Editing a minibinder against proteasome assembly chaperone 4

The target is proteasome assembly chaperone 4 from Culicinae.

Target sequence: MATLLPSNFSSHLCSVEVCDVQYNMRILKMKDSVFIYIGENKAENFDEMAMALPTETSEICSTTIMGEVVGCGSEDLAQKLARKLKKQVYLSANVPNDRIVRPSIERKLFEEINNNRECF

Starting binder: GKSTTEYESGDVYIRVEKERLPDGTEKFIISLYVRRDPDDPDEFFLLLSLTILINRDEKTITATLEPNADASNAPVSASALDIFFELVAELIN

In silico complex, binder last:
Amino acid sequence: MATLLPSNFSSHLCSVEVCDVQYNMRILKMKDSVFIYIGENKAENFDEMAMALPTETSEICSTTIMGEVVGCGSEDLAQKLARKLKKQVYLSANVPNDRIVRPSIERKLFEEINNNRECF
Amino acid sequence: GKSTTEYESGDVYIRVEKERLPDGTEKFIISLYVRRDPDDPDEFFLLLSLTILINRDEKTITATLEPNADASNAPVSASALDIFFELVAELIN
């Protein structure tokens, strides 16, 4: 058998409905990183993106790559995701800054990770 | 050598640039463009690019995703990211 590189790129789609609005979560798994996009089904935008990665000391380094630096929900969530997944995360979470919607979307995303870890 | 492949479907345009570097590393740059202004059918804006470096001898793959900050507020159709993700998986797998 020829030497093969591990194939670790795959895509995954899931969704959640909150207050009668459908949000899609689109995941591109890469070898040592993952890109997660979240947007409203009928009005998907590309407004922000953050990156986070774990360090050797278990601290998370993160930065906002695009969008508002202060109050960027994508950076906060990217930190949580990098901590959970123990890998580099690019996150574009284009969702309302709403105290009901955002926690619901985050909950569904973590449920998806727990149930389908191989997709991340 | 170098090669470039282009894919276009509706409001989505994807450019794939492949280059073999002197150390044998394969470099892919996959750029996703979207049509921002429906009234200007020739105007595609870069939304994001993905650079993938594959070294088969060292069995390493690295990926760097870069958004275009100037494309903020660009609408992203449901199919644009699906097309982009499927293409990336086909190219690398």
């Amino acid at each position: 058998m020829a030497t093969l590189l591990p194939s670790n790129f795959s895509s995954h789609l899931c969704s959640v409905e909150v207050c009668d609005v459908q949000y899609n979560m689109r995941i591109l798994k890469m070898k040592d990183s993952v890109f997660i996009y979240i947007g409203e089904n009928k009005a998907e935008n590309f407004d922000e993106m953050a990156m986070a990665l774990p360090t050797e000391t278990s601290e998370i380094c993160s930065t906002t790559i695009m969008g508002e630096v202060v109050g960027c929900g994508s950076e906060d969530l990217a930190q949580k995701l990098a901590r959970k997944l123990k890998k580099q995360v690019y996150l574009s979470a284009n969702v309302p800054n709403d105290r009901i919607v955002r926690p619901s979307i985050e909950r569904k995303l973590f449920e998806e990770i727990n149930n389908n870890r191989e997709c991340f | 050598g170098k090669s470039t492949t282009e894919y276009e479907s509706g409001d989505v345009y994807i450019r794939v640039e492949k280059e073999r570097l002197p150390d044998g590393t394969e470099k892919f740059i996959i750029s996703l463009y979207v049509r921002r202004d429906p009234d200007d059918p020739d105007e595609f804006f870069l939304l994001l690019s993905l650079t993938i470096l594959i070294n088969r001898d060292e069995k390493t793959i690295t990926a760097t995703l870069e958004p275009n900050a100037d494309a903020s507020n660009a609408p992203v159709s449901a199919s644009a990211l699906d097309i982009f993700f499927e293409l990336v998986a086909e190219l690398i797998n």

Every structure and every effect on binding described here is a computational prediction, not a measurement.

S72K/I92V improves predicted binding. The binder's S72, in a loop, only grazes the target's F46 and D47, whereas K72 lies against D47 and G67, plausibly helped by a positive charge near an acidic residue. On the binder's helix, V92 keeps the contact that I92 made with the target's F9. The new contacts point toward the lysine, but the edits arrive together, so neither can take the credit alone. Both carry forward, and this variant becomes the incumbent, the best design so far.

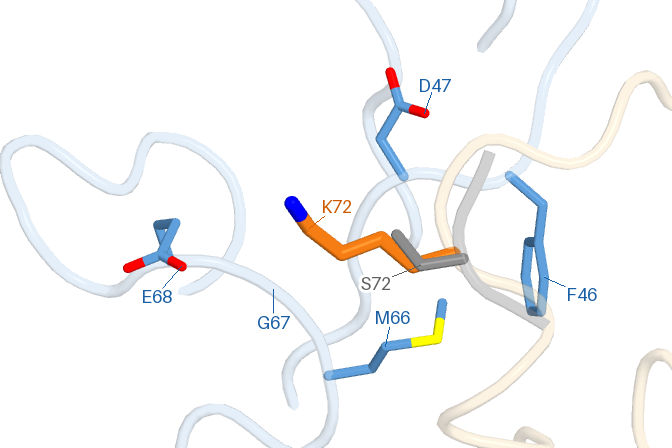
S72K beside the target's F46, D47, M66, G67 and E68, with the old side chain in gray, the new one in orange and target residues in blue. Dashes in these pictures mark polar contacts in a single prediction; some don't hold up in repeat predictions, and the text doesn't count them.

If V76A/F85L is engineered into the incumbent, the target is predicted to find it a far looser partner. No reliable pose emerges. In the incumbent, V76 rests on the target's N45 and F46, while F85 reaches from the helix across the target's S11, R26, I27, L28 and F35. Both edits shrink a hydrophobic side chain and probably leave space unfilled, though either could be the main cause. Neither is kept.

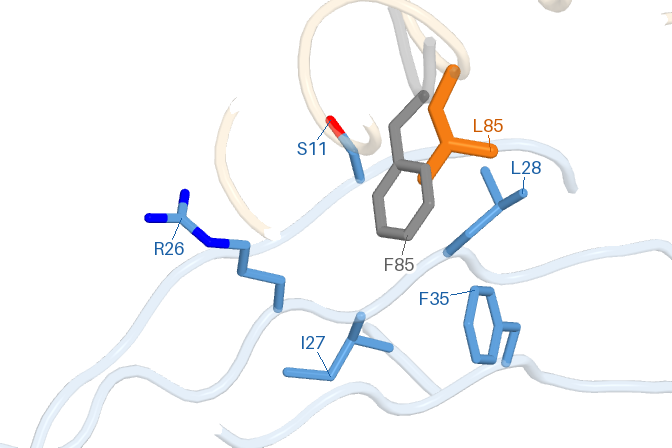
F85L near the target's S11, R26, I27, L28 and F35, with the variant laid onto the earlier pose.

The P75K variant is expected to bind about as strongly as the incumbent. Proline and lysine alike only skim the target's E44 and N45 from this loop position, and the binder's V76 loses its contact with N45. A nearby glutamate is evidently not enough to make a lysine useful, and P75 stays.

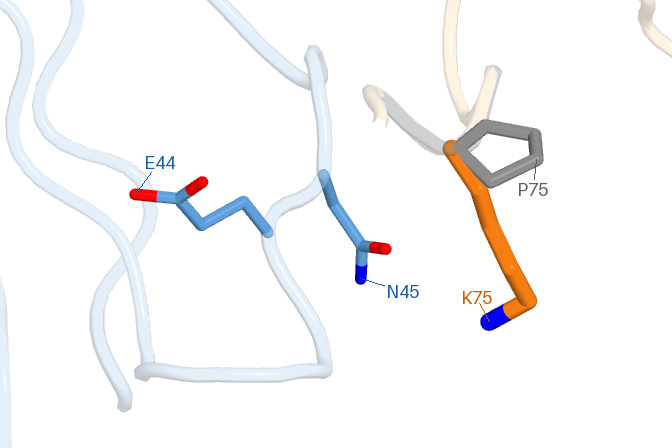
P75K beside the target's E44 and N45.

K72L sharply weakens predicted binding. Leucine still touches the target's D47 but no longer reaches G67, and elsewhere the binder's A89 loses contact with the target's F9. A hydrophobic side chain cannot complement an aspartate as lysine can, which suggests that filling this space is only part of the job. K72 is retained.

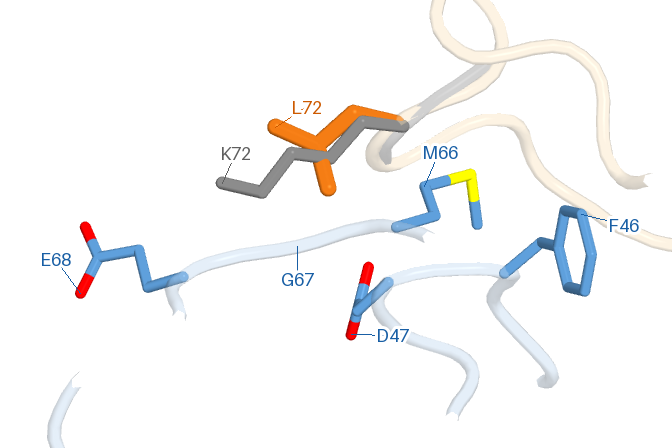
K72L among the target's F46, D47, M66, G67 and E68.

With L65Y/D82W built in, the binder is modelled as a much looser partner. It also settles into a different pose. L65, on the binder's fifth strand, had nestled against the target's F35, M49 and Y90, with a backbone hydrogen bond to Y90; Y65 meets only M66. On the helix, W82 gives up the salt bridge from D82 to the target's R26 and instead lies across R26, L28, F35, Y37 and F46. Those new contacts do not make up for the loss of the original arrangement, and both edits are dropped.

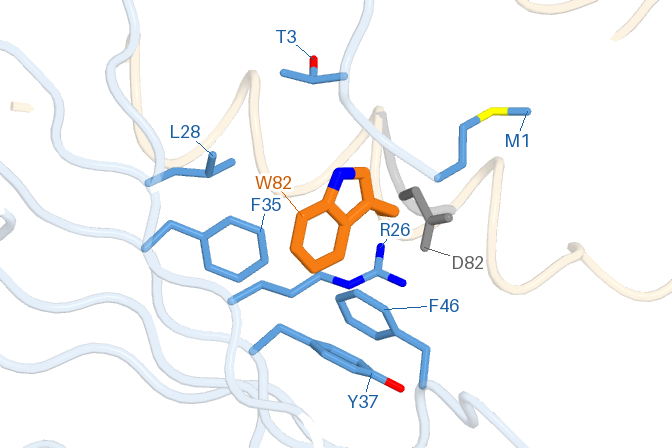
D82W with the target's M1, T3, R26, L28, F35, Y37 and F46, the old binder laid onto the new pose.

For R56H, computed binding is about as strong as the incumbent's. Both side chains merely brush the target's L5 from a binder loop, so there seems little here to gain or lose. The incumbent stands.

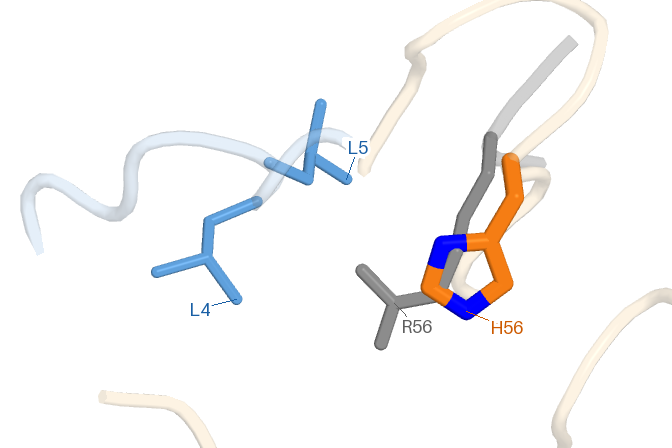
R56H near the target's L4 and L5.

K59W has essentially no effect on predicted binding. In the incumbent, K59 on the fifth strand has no consistent contact with the target, while tryptophan leans on the target's L5. This hydrophobic contact near the end of the target's chain apparently adds little, and the edit is left behind.

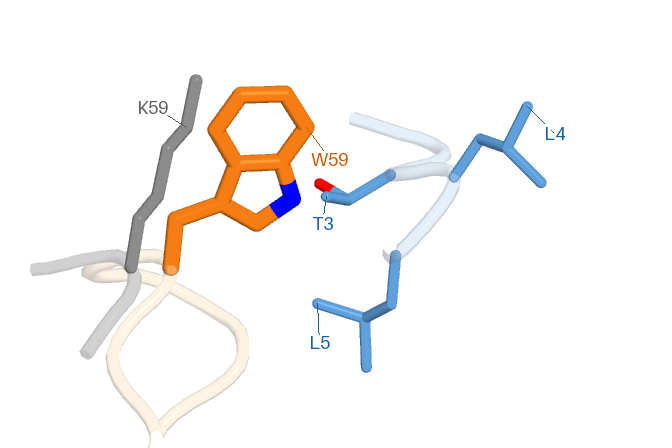
K59W near the target's T3, L4 and L5.

Given P67M/D82Y, the binder is expected to be a far looser partner. The prediction finds no convincing pose. P67, on the fifth strand, had fitted against the target's F46, M49, I65 and M66, and a longer, flexible methionine may not suit the space that a compact ring occupied. Tyrosine also removes the charge that paired the binder's D82 with the target's R26. This is another setback involving D82, but again a second edit shares the suspicion. Both are discarded.

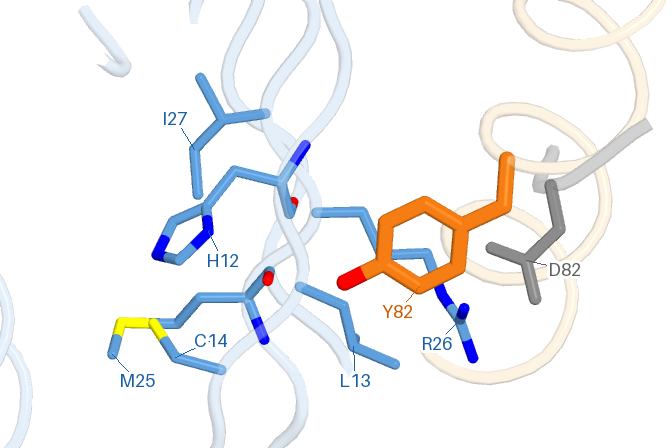
D82Y with the target's H12, L13, C14, M25, R26 and I27, the variant laid onto the earlier pose.

The K72E/V92I variant is predicted to bind far less strongly than the incumbent. It too lacks a dependable pose. I92 simply restores the starting residue, which sat against the target's F9 in the original complex. That makes E72 the likelier culprit, since it puts a negative charge where lysine met the target's D47, with E68 close by. The incumbent keeps K72 and V92.

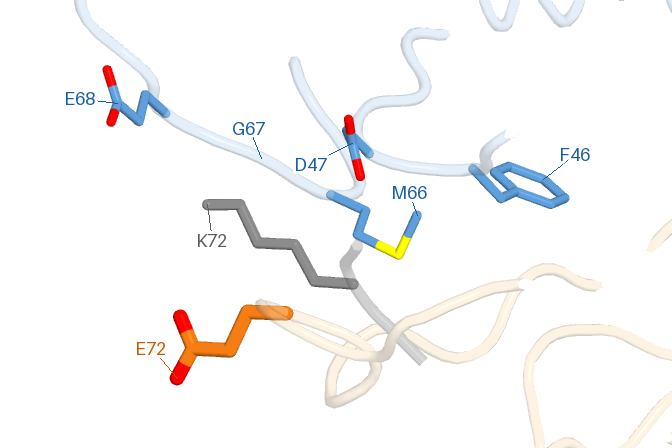
K72E among the target's F46, D47, M66, G67 and E68.

I52Q/K72R weakens predicted binding. Arginine looks well suited: it keeps lysine's contacts with the target's D47 and G67, adds M66, hydrogen-bonds to the D47 backbone and forms a salt bridge with E68. On the binder's fourth strand, however, polar Q52 hardly reaches the target's F9, which I52 had pressed against. Losing that hydrophobic contact may outweigh any gain from arginine, but the two effects cannot be separated. Neither edit carries forward.

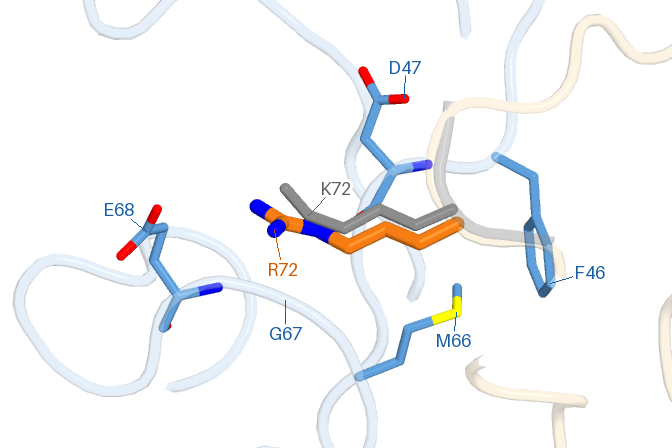
K72R among the target's F46, D47, M66, G67 and E68.

If L48A is introduced, the target is predicted to find the binder a much looser partner. No credible pose remains. L48 extends from the fourth strand onto the target's F35 and F46, and alanine is presumably too short to cover these aromatic rings. With no other edit involved, this is direct evidence that the leucine matters, and it stays.

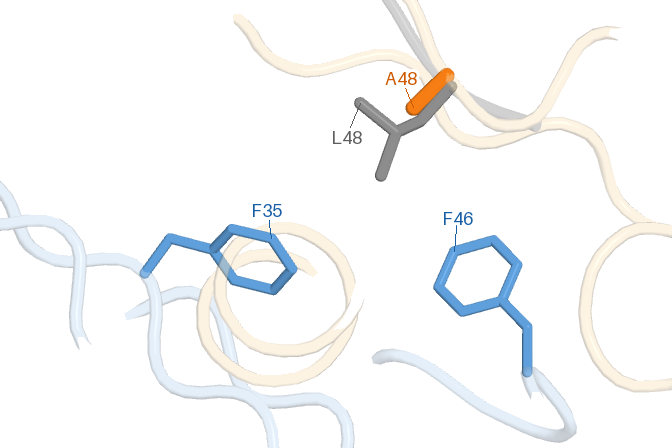
L48A near the target's F35 and F46, with the variant laid onto the earlier pose.

The I61E variant is computed to bind more strongly than the incumbent. Like isoleucine, glutamate lies against the target's F9 and K31, but it also hydrogen-bonds to the K31 backbone. Its neighbours on the fifth strand join in: the binder's K59 gains a backbone hydrogen bond to the target's K31, while A63 gains one to Q88 and settles against M30. A polar anchor here seems to seat the whole strand more closely. This variant is the new incumbent.

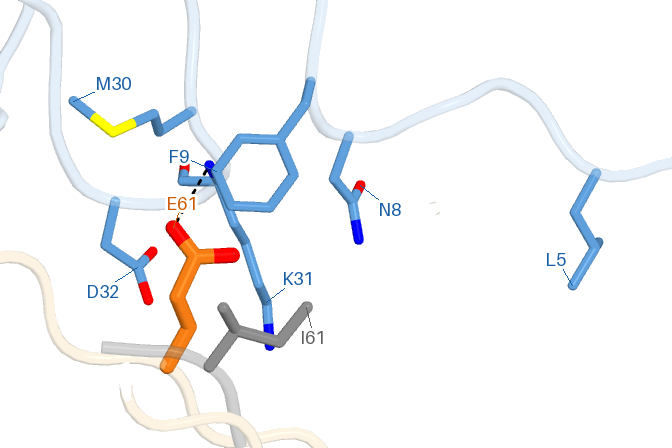
I61E among the target's L5, N8, F9, M30, K31 and D32.

A89I improves predicted binding. From the helix, alanine touches only the target's F9, whereas isoleucine extends to S10, S11 and L28 as well. The larger hydrophobic side chain appears to fill spare room beside the patch that the binder's F85 already covers. I89 joins the incumbent.

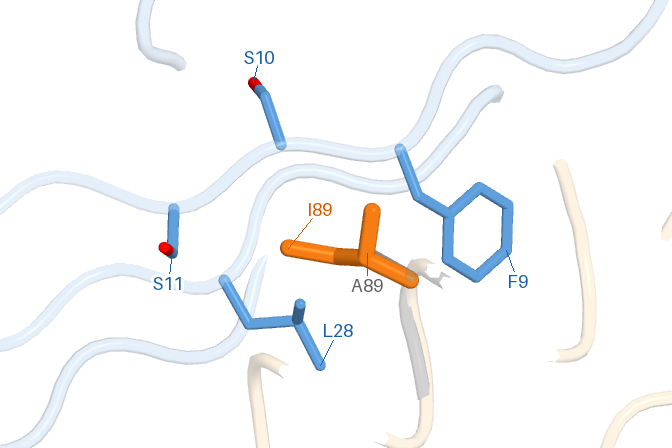
A89I against the target's F9, S10, S11 and L28.

With A63V/F85M engineered in, the binder is expected to be a largely unchanged partner. V63 keeps alanine's contacts with the target's M30 and Q88 and adds S33, while M85 reaches the same target residues as phenylalanine. Elsewhere, the binder's A78 gains a backbone hydrogen bond to the target's E44, and L48 loses touch with F35. Position 85 therefore need not be aromatic, at least alongside V63, perhaps because methionine is long enough to span the patch. The incumbent stays.

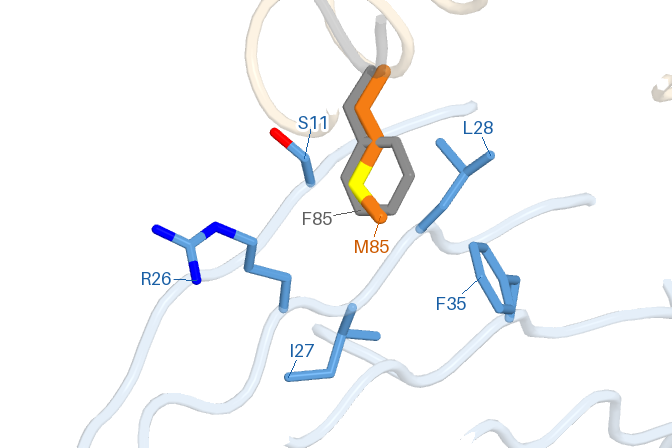
F85M against the target's S11, R26, I27, L28 and F35.

Modelled binding for L50Y/K59Y is far weaker than the incumbent's. On the fourth strand, Y50 adds the target's L28 to the M30 contact that leucine made. Y59 preserves the backbone hydrogen bond to the target's K31, but the binder's A63 loses its bond to Q88. Since position 59 tolerated tryptophan earlier, crowding by Y50 is the more plausible explanation, although no variant tests it alone. Both edits are set aside.

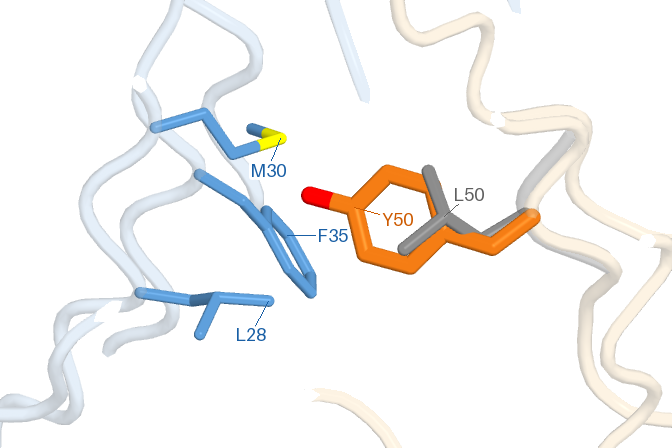
L50Y near the target's L28, M30 and F35.

E66T/N73G leaves predicted binding about the same. Binder position 66 has no stable target contact with either side chain. In the loop, G73 keeps the backbone-to-backbone hydrogen bond with the target's F46 but loses the bond to D47, while the binder's K72 picks up M66. The bond to F46 needs no side chain, which may explain why glycine is tolerated. The incumbent is unchanged.

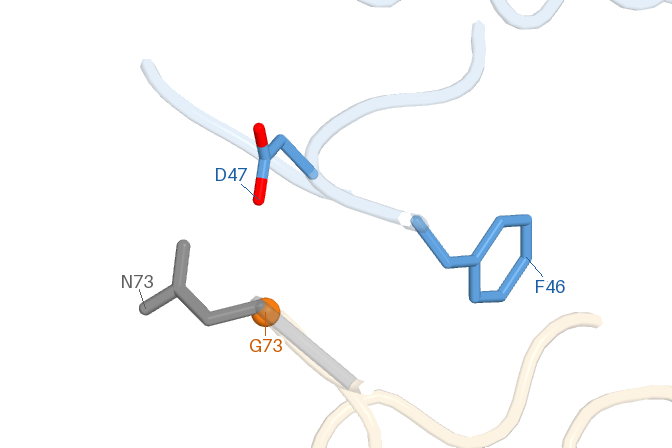
N73G beside the target's F46 and D47.

If E66T is introduced on its own, the target is again predicted to find an essentially unchanged partner. Threonine, like glutamate, stays clear of the target, and the binder's K72 slips off the target's G67 at no evident cost. Taken with the previous variant, this suggests that N73G is also close to neutral. E66 remains.

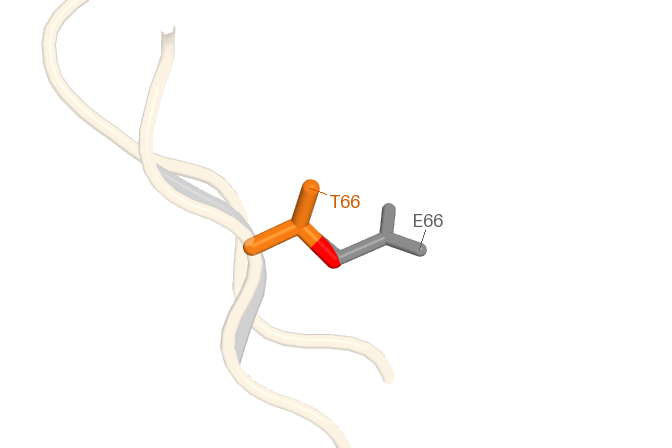
E66T, with no target residue close enough to be drawn.

The best design overall carries I61E/S72K/A89I/I92V. It is predicted to bind far more strongly than the starting binder, and its interface is modelled with confidence.

Final binder: GKSTTEYESGDVYIRVEKERLPDGTEKFIISLYVRRDPDDPDEFFLLLSLTILINRDEKTETATLEPNADAKNAPVSASALDIFFELVIELVN

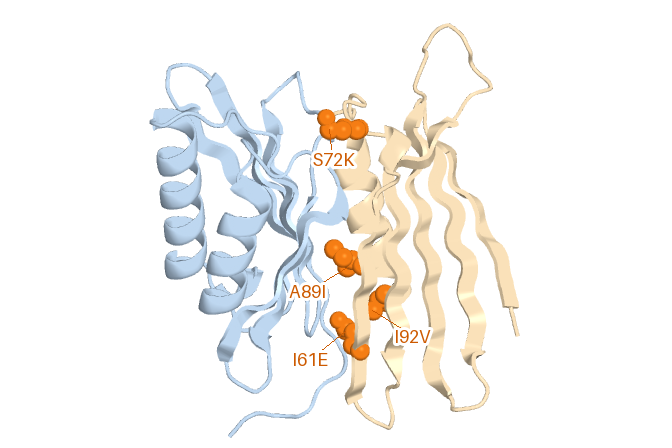
The final complex, with the target in pale blue, the binder in pale orange and side chains that differ from the start as orange spheres.

Against this target, the predictions favor well-fitted hydrophobic side chains on the binder's strands and helix. The clearest cases are leucine at binder position 48, against the target's F35 and F46, and isoleucine at 89, against F9, S10, S11 and L28. Position 85 appears to need a long hydrophobic residue, either phenylalanine or methionine. The binder's L50, I52, L65, P67 and V76 are also worth preserving, as is the salt bridge from its D82 to the target's R26, though the evidence for these comes from paired edits.

Around that core, the predictions favor glutamate at binder position 61, bonded to the target's K31 backbone, and lysine at 72, beside the target's D47. Binder positions 56, 66, 73 and 75 tolerate the replacements tried, as 59 does tryptophan, with no predicted gain. The changes to avoid are trimming L48, putting leucine or probably an acid at 72, and, more tentatively, making 52 polar or forcing bulky aromatics into 50, 65 or 82.